# Shaping a minibinder against a Dyadobacter ester cyclase

The target is an ester cyclase from Dyadobacter, possibly a single domain of it: MEKKEIIDIANKYMQIWNAGNDGLLLDFASNDLEVEYTHFQKTYQGVEEYRQVLNQTYMSFPDLKIFIDEVQVFENKALVKWTYTGSHLNGILFGVEPAGKKVKVSGLSILDVFNGKVVREYGIVDNLALVLQIGALKM

The starting minibinder is: GSPTISSVTVSGNLKVLVDPDTTYELDDDDEPLRVFKILVFEEDDDDDDPRIIALVNILVKGSKMLVFLEGRRGITVTVTRDGDDISVSITLN

Predicted structure:
């Protein structure tokens, strides 16, 4: 695949977080999508399990927006540097009641692209930034 | 002076990217929290496929220091501080 095509797929895949709903998953992700984030210490198998992560995130941050800061392509893979913003409006996170605190949290994802769709995501999230910004950790 | 990462030593195929610093303002506190972030990844000799291993956060507030590790893919992180000089060693288990 051309680099431009991989960049386009990566951008569209990441937009599932901005659409506020799971309807885009099957457009840009394989049904057999595997997703791993380092902080969950498990691999989500298939779009149905990943959809639950999206829904849980939207419950806590209904105004969530994700920004793609950079995409680098190598072979059939995309390294995506992203940042999300949101307000902690619902649910208890890390023992902290929602107080409307605004957050800006960065991360990196490696996306495997096959046959025009994302088949695997491996990501790392700067969760310390989240914890500090909602006030869950003091030194 | 201000605290800084003065050295980072890695073993094996590990590579690092060091963010110079991030400062967080905490409510009602005159002492800033500085966070140094070190991204740890692995590259093979002929591998086009980099692998993200961990994000090492070194939190410094005055004389206090804490290490917060995101990811945990078989590495050992050792951090030592001598005044404002912070030395970091990252080895593969």
């Amino acid at each position: 695949m051309e680099k431009k095509e991989i960049i386009d797929i990566a951008n569209k895949y990441m937009q599932i977080w901005n659409a506020g709903n799971d309807g885009l998953l099957l457009d840009f992700a394989s049904n057999d999508l595997e997703v791993e984030y380092t902080h969950f210490q498990k691999t989500y198998q298939g779009v149905e399990e990943y959809r639950q992560v999206l829904n849980q995130t939207y419950m806590s941050f209904p105004d969530l927006k994700i920004f793609i800061d950079e995409v680098q392509v190598f072979e059939n893979k995309a390294l995506v540097k992203w940042t999300y913003t949101g307000s902690h409006l619902n649910g208890i996170l890390f023992g902290v009641e929602p107080a409307g605190k605004k957050v800006k949290v960065s991360g990196l994802s490696i996306l495997d692209v096959f046959n025009g769709k994302v088949v695997r995501e491996y990501g790392i999230v700067d969760n310390l930034a989240l914890v500090l910004q909602i006030g869950a950790l003091k030194m | 002076g201000s605290p800084t990462i003065s050295s980072v030593t890695v073993s094996g195929n590990l590579k690092v990217l060091v963010d110079p610093d991030t400062t967080y303002e905490l409510d009602d506190d005159d002492e800033p929290l500085r966070v140094f972030k070190i991204l740890v990844f692995e590259e093979d000799d002929d591998d086009d496929d980099p692998r993200i291993i961990a994000l090492v956060n070194i939190l410094v507030k005055g004389s206090k220091m804490l290490v917060f590790l995101e990811g945990r893919r078989g590495i050992t992180v050792t951090v030592t501080r001598d005044g404002d000089d912070i030395s970091v060693s990252i080895t593969l288990n």

All structures and effects of sequence changes described here are inferred from computational predictions, not measured.

## The central hydrophobic patch and its surroundings

Y24R + I52L is predicted to be severely damaging. In the starting design, binder Y24 rests on target L132, and binder I52, in strand 5, lies against target L108, I110 and I124. The variant cannot be placed reliably, so the cause could be the new charge, leucine's different branching, or both.

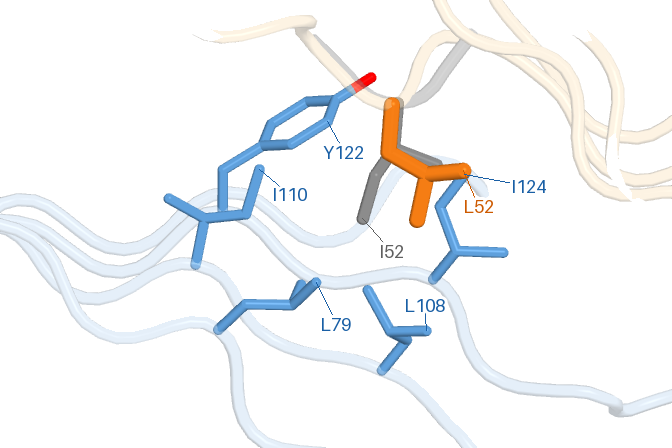
I52L near target L108, I110 and I124, with the old side chain gray, the new one orange and target residues blue. The close-ups each come from a single predicted structure, whose polar contacts are dashed; the description keeps to bonds found in a majority of the models.

With D21S + I52P + I53V, predicted binding is much weaker, and no convincing complex forms. Of these binder positions, only 52 had steady target contacts, including a backbone hydrogen bond to target Y122. Proline lacks a backbone NH and often distorts strands, making it the likeliest cause.

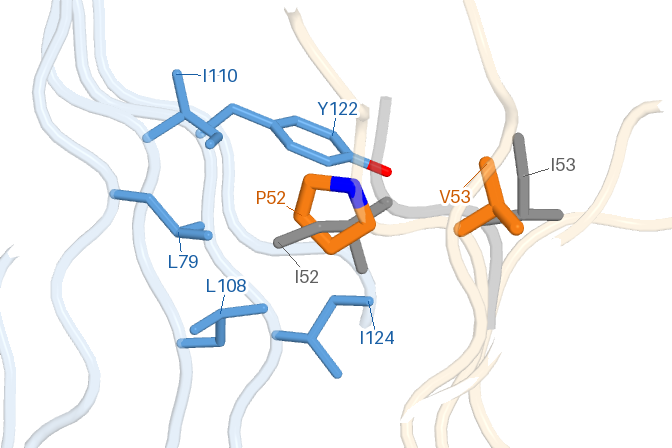
I52P and I53V beside target L108, I110, Y122 and I124.

L39E + I52D + L59P is predicted to destabilize the complex. The binder docks differently: position 39 leaves target L108, 59 leaves target L128 and M139, and D52 merely grazes target K3. Burying carboxylates against nonpolar side chains is costly, which may explain the move.

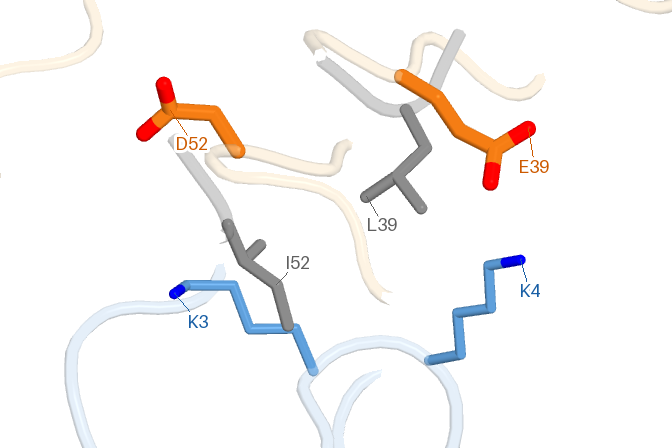
I52D and L39E near target K3 and K4, with the old binder laid onto the new pose.

Y24I + K37Y + P50W is expected to give a far weaker binder, with no dependable docking arrangement. Tyrosine cannot reproduce binder K37's salt bridge to target D126, while the other mutations reshape side chains that met target L132 and F74. Any of them could be responsible.

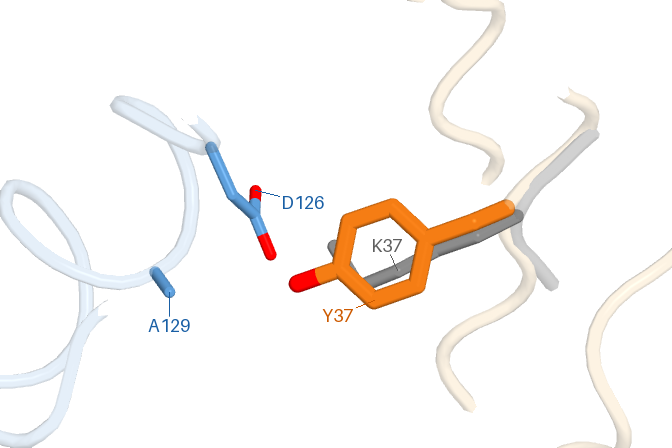
K37Y near target D126 and A129, with the variant laid onto the earlier design's pose.

The modelled interaction for P50I + I52P + G71L gets weaker. Binder I50 still meets target F74, and binder L71 hardly engages. At 52, proline keeps target L108 and I110 but loses target I124 and the hydrogen bond to target Y122. New contacts from binder F41 and R72 apparently do not compensate.

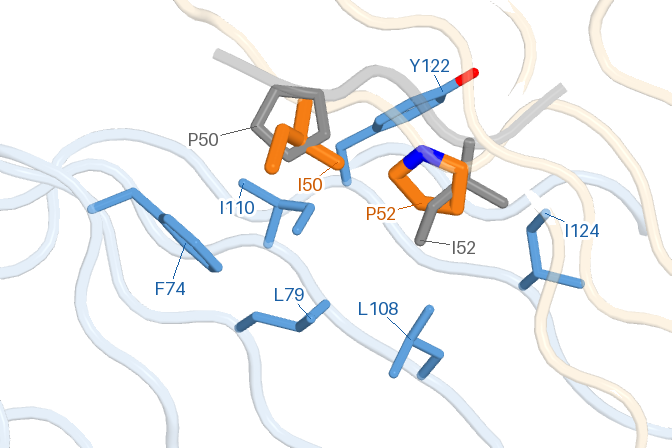
I52P and P50I with target F74, L108, I110 and I124.

I53V + L55I is predicted to be damaging. Binder I55 actually adds target I124 and V125 to its contact with target D126, and packing grows elsewhere, although binder E70 loses its hydrogen bond to target N127. The contacts do not clearly explain this result.

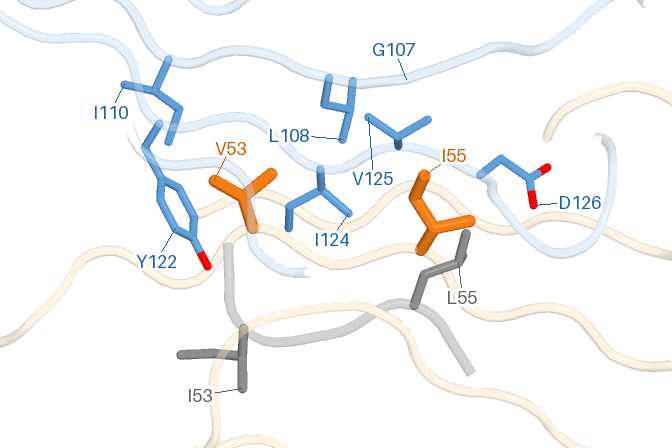
L55I and I53V alongside target I124, V125 and D126.

## Polar contacts and the flanks of the patch

For V35D + K64E + E70K, predicted binding is far weaker, and the binder's placement becomes uncertain. Binder E70 had hydrogen-bonded to target T38, N127 and the H39 backbone, and lysine cannot act as the same acceptor. V35D also puts a charge near the nonpolar target L128 and L132, another plausible penalty.

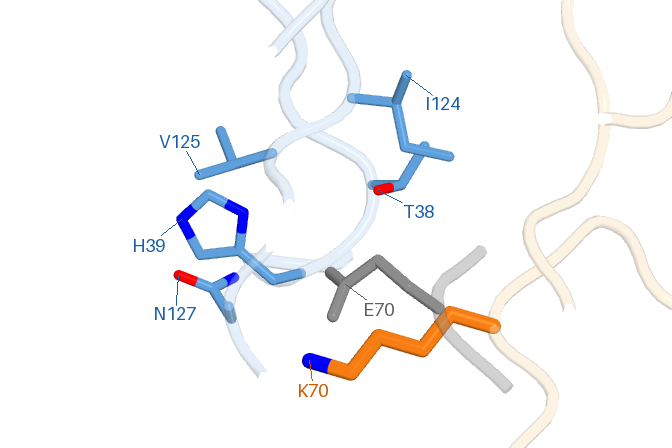
E70K near target T38, H39 and N127, with the variant laid onto the earlier design's pose.

T22R + P50I + E70Q is predicted to be advantageous and becomes the working design. Binder R22 reaches target Q133, where threonine had no steady partner. Binder I50 extends from target F74 to K77, L79 and I110, plausibly enlarging the buried nonpolar surface. Binder Q70 stays on target I124 and trades its earlier hydrogen bonds for one to the target V125 backbone. Elsewhere, binder L17, D19 and L26 gain contacts. No single mutation can take the credit, and P50I has already appeared in a variant that fared worse, alongside I52P.

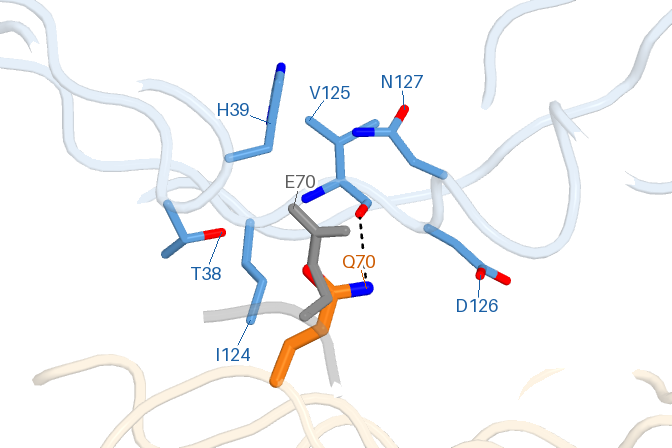
E70Q among target T38, H39, I124, V125 and N127.

F41L + L55E + L59M is predicted to destabilize the complex greatly, leaving no trustworthy arrangement. Binder F41 had covered target L79, binder L55 target I124 and D126, and binder L59 target L128 and M139. Placing glutamate beside the acidic target D126 is a reasonable suspect, though it is not tested alone.

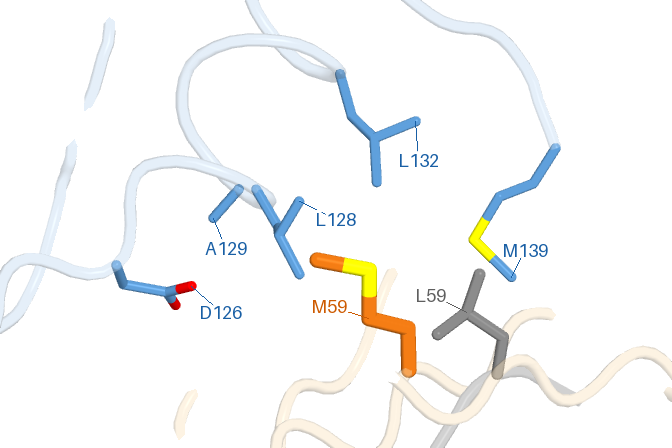
L59M near target L128, L132 and M139.

With R22T + L39I, the modelled interaction gets weaker. Reverting binder position 22 gives up target Q133, while binder I39 keeps target L108 but loses target K81. Binder D19, L26 and F41 also lose contacts, suggesting that the reach of arginine, leucine or both helps seat the wider interface.

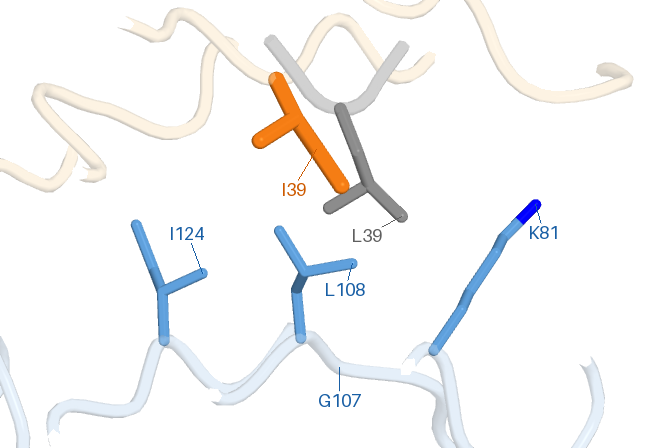
L39I beside target K81 and L108.

R22K + Y24N + F68Y is expected to give a weaker binder. Neither K22 nor N24 in the binder holds the target helix carrying L132 and Q133. Binder Y68 sits more closely against target L128 than phenylalanine did, but that seems too little to make up for the loss.

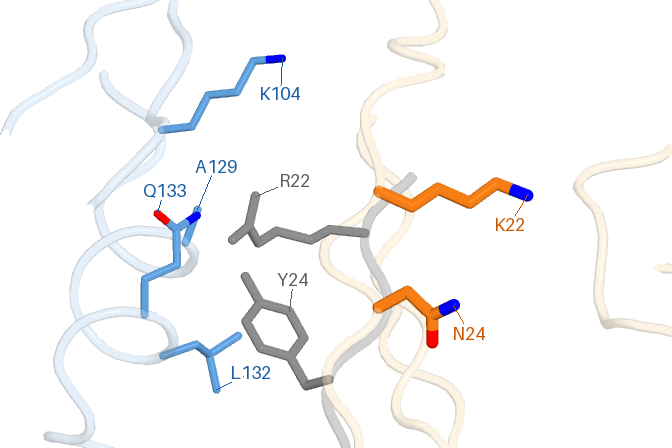
Y24N and R22K near target L132 and Q133.

L39I + I52P is predicted to be highly damaging. Binder I39 again loses target K81. Binder P52 retains target I110 and I124 and gains a backbone hydrogen bond to target T38, but gives up target L108, S109 and Y122. Its compact ring probably covers too little of the patch.

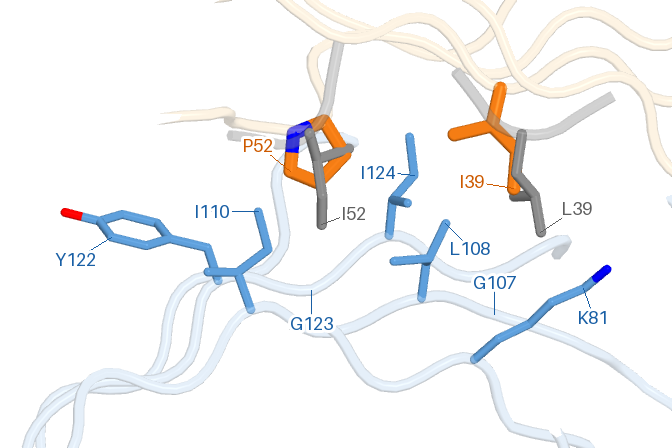
I52P and L39I with target K81, L108, I110 and Y122.

After Y24L + I50L, predicted binding is much weaker, and no reliable complex emerges. Binder Y24 had lain against target L132 and Q133, and binder I50 against target F74, K77, L79 and I110. Both replacements are hydrophobic, which suggests that shape matters at one or both sites.

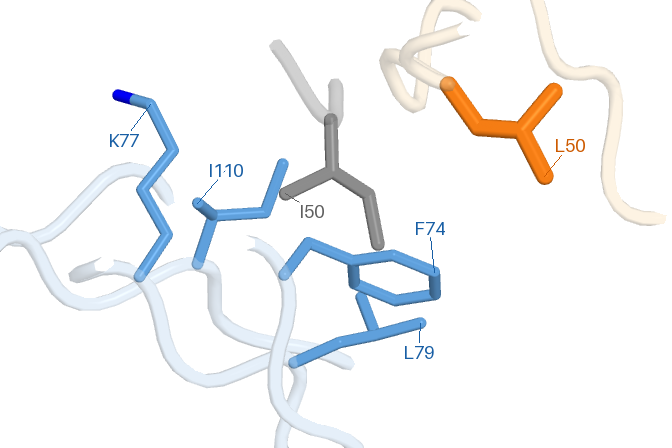
I50L among target F74, K77, L79 and I110.

## The rim near target E75

D48S + F68Y is predicted to be tolerated, with essentially no change, and is not carried forward. Serine removes the binder's negative charge beside target E75, and binder Y68 again meets target L128. Any benefit may be offset as binder L17 and K37 lose contacts and binder D19 approaches the like-charged target D126.

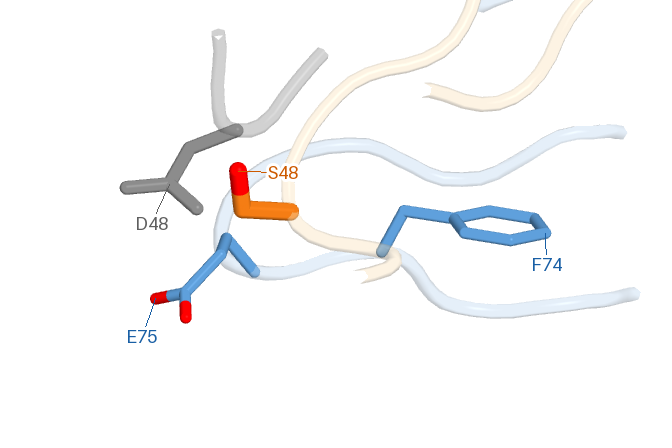
D48S next to target F74 and E75.

D48K + A54G is predicted to stabilize the complex, and both mutations join the working design. Binder K48 lies against target E75, replacing a like charge with an opposite one, although no salt bridge appears. Position 54 only brushes target I124 before and after, while binder F41 gains target L108. Since the serine variant brought no gain, positive charge may offer more than neutrality, but a contribution from glycine cannot be excluded.

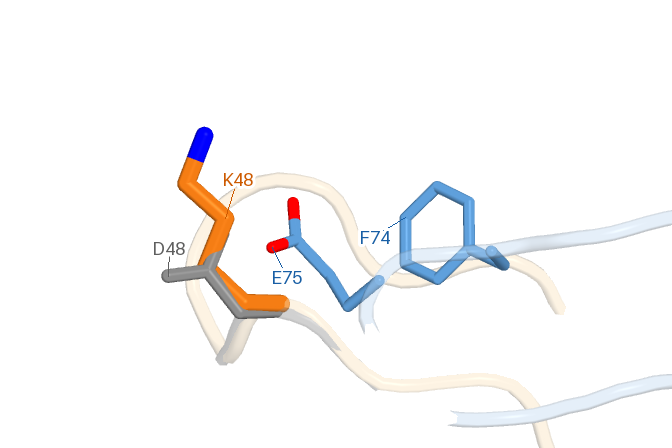
D48K next to target F74 and E75.

## The central strand and positions outside the interface

The modelled interaction for I52P + G71L + G74P gets much weaker. Binder P52 holds only target I110 and Y122, and neither mutated loop residue makes steady contact. The binder shifts, taking its R22 off target Q133 and its Y24 off target L132, so a disturbance at the center may spread outward.

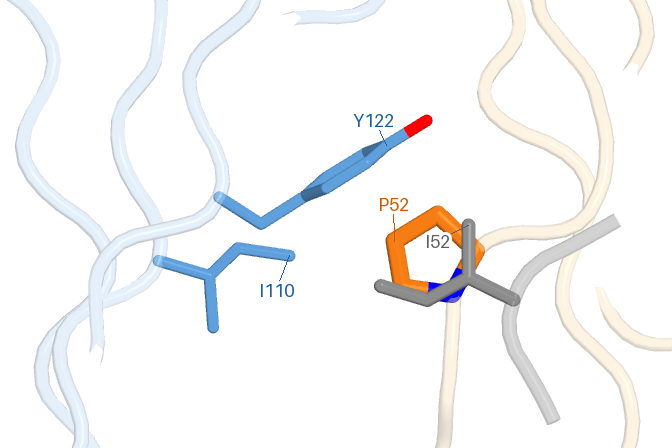
I52P near target I110 and Y122, with the old binder laid onto the new pose.

V10T + M65L leaves predicted binding about the same, and the working design stands. Neither binder position engages the target before or after, which probably explains the tolerance. Binder F41 loses target L108 without evident cost.

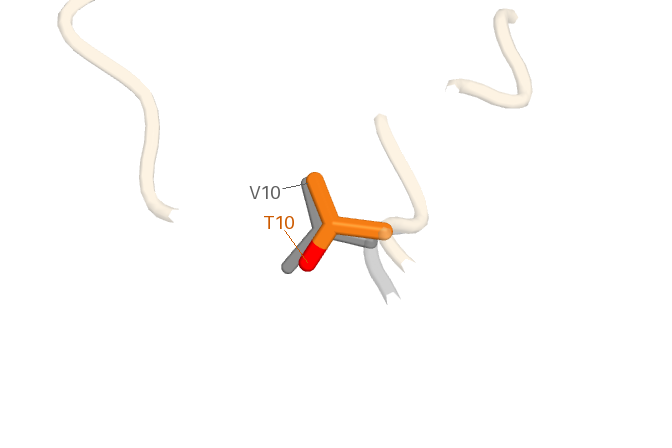
V10T, with no target residue close enough to be drawn.

R34V + I53V + I58V is predicted to be tolerated, without a gain, and is not adopted. None of these binder residues has a steady target partner in either form. This hints that L55I drove the earlier decline with I53V + L55I, although the surrounding sequence now differs.

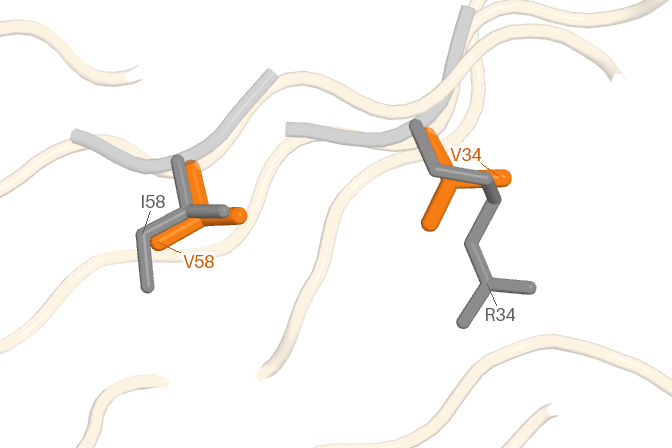
R34V and I58V, with no target residue close enough to be drawn.

D28G + I52P is expected to give a far weaker binder, and its position on the target is unresolved. Binder D28 sat in a loop without steady contact, whereas binder I52 spanned target L108, S109, I110, Y122 and I124. Proline is again the more probable cause.

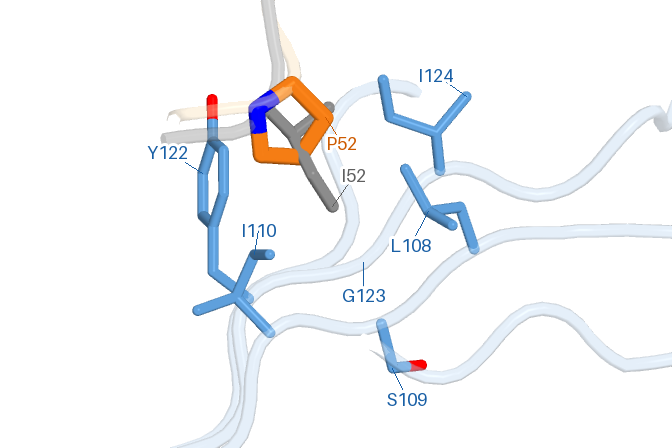
I52P among target L108, S109, I110, Y122 and I124.

## The whole interface

The best design carries T22R + D48K + P50I + A54G + E70Q, and its predicted binding is much stronger than that of the starting design, with a confidently modelled interface.

Its sequence is: GSPTISSVTVSGNLKVLVDPDRTYELDDDDEPLRVFKILVFEEDDDDKDIRIIGLVNILVKGSKMLVFLQGRRGITVTVTRDGDDISVSITLN

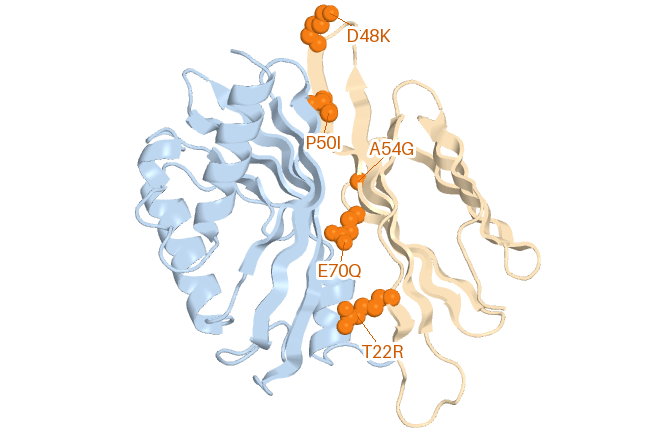
The final complex, with the target pale blue, the binder pale orange and side chains that differ from the start as orange spheres.

The predictions favor a hydrophobic center fitted to the target's strands. Binder I52 covers target L108, I110, Y122 and I124, and binder I50 extends this cover to target F74 and L79, supported by binder L39, F41 and L55. Every variant that replaces I52 fares worse, although each also carries other mutations. Along the target helix, the favored binder residues are an aromatic Y24 and a long R22 near target Q133, with nonpolar L33 and L59 on target L132 and L128.

Around the rim, the predictions favor complementary charges: binder K37 with target D126, binder D49 with target K77, binder D19 with target K81, and binder K48 near target E75. Neutral glutamine is accommodated at binder position 70, and several positions outside the interface accept substitutions. The predictions argue against proline at binder position 52, acidic residues in place of the binder's contacting hydrophobes, and loss of the ring at 24. Even exchanges between leucine and isoleucine deserve caution, since at binder positions 39, 50, 52 and 55 they appear only in variants with weaker predicted binding.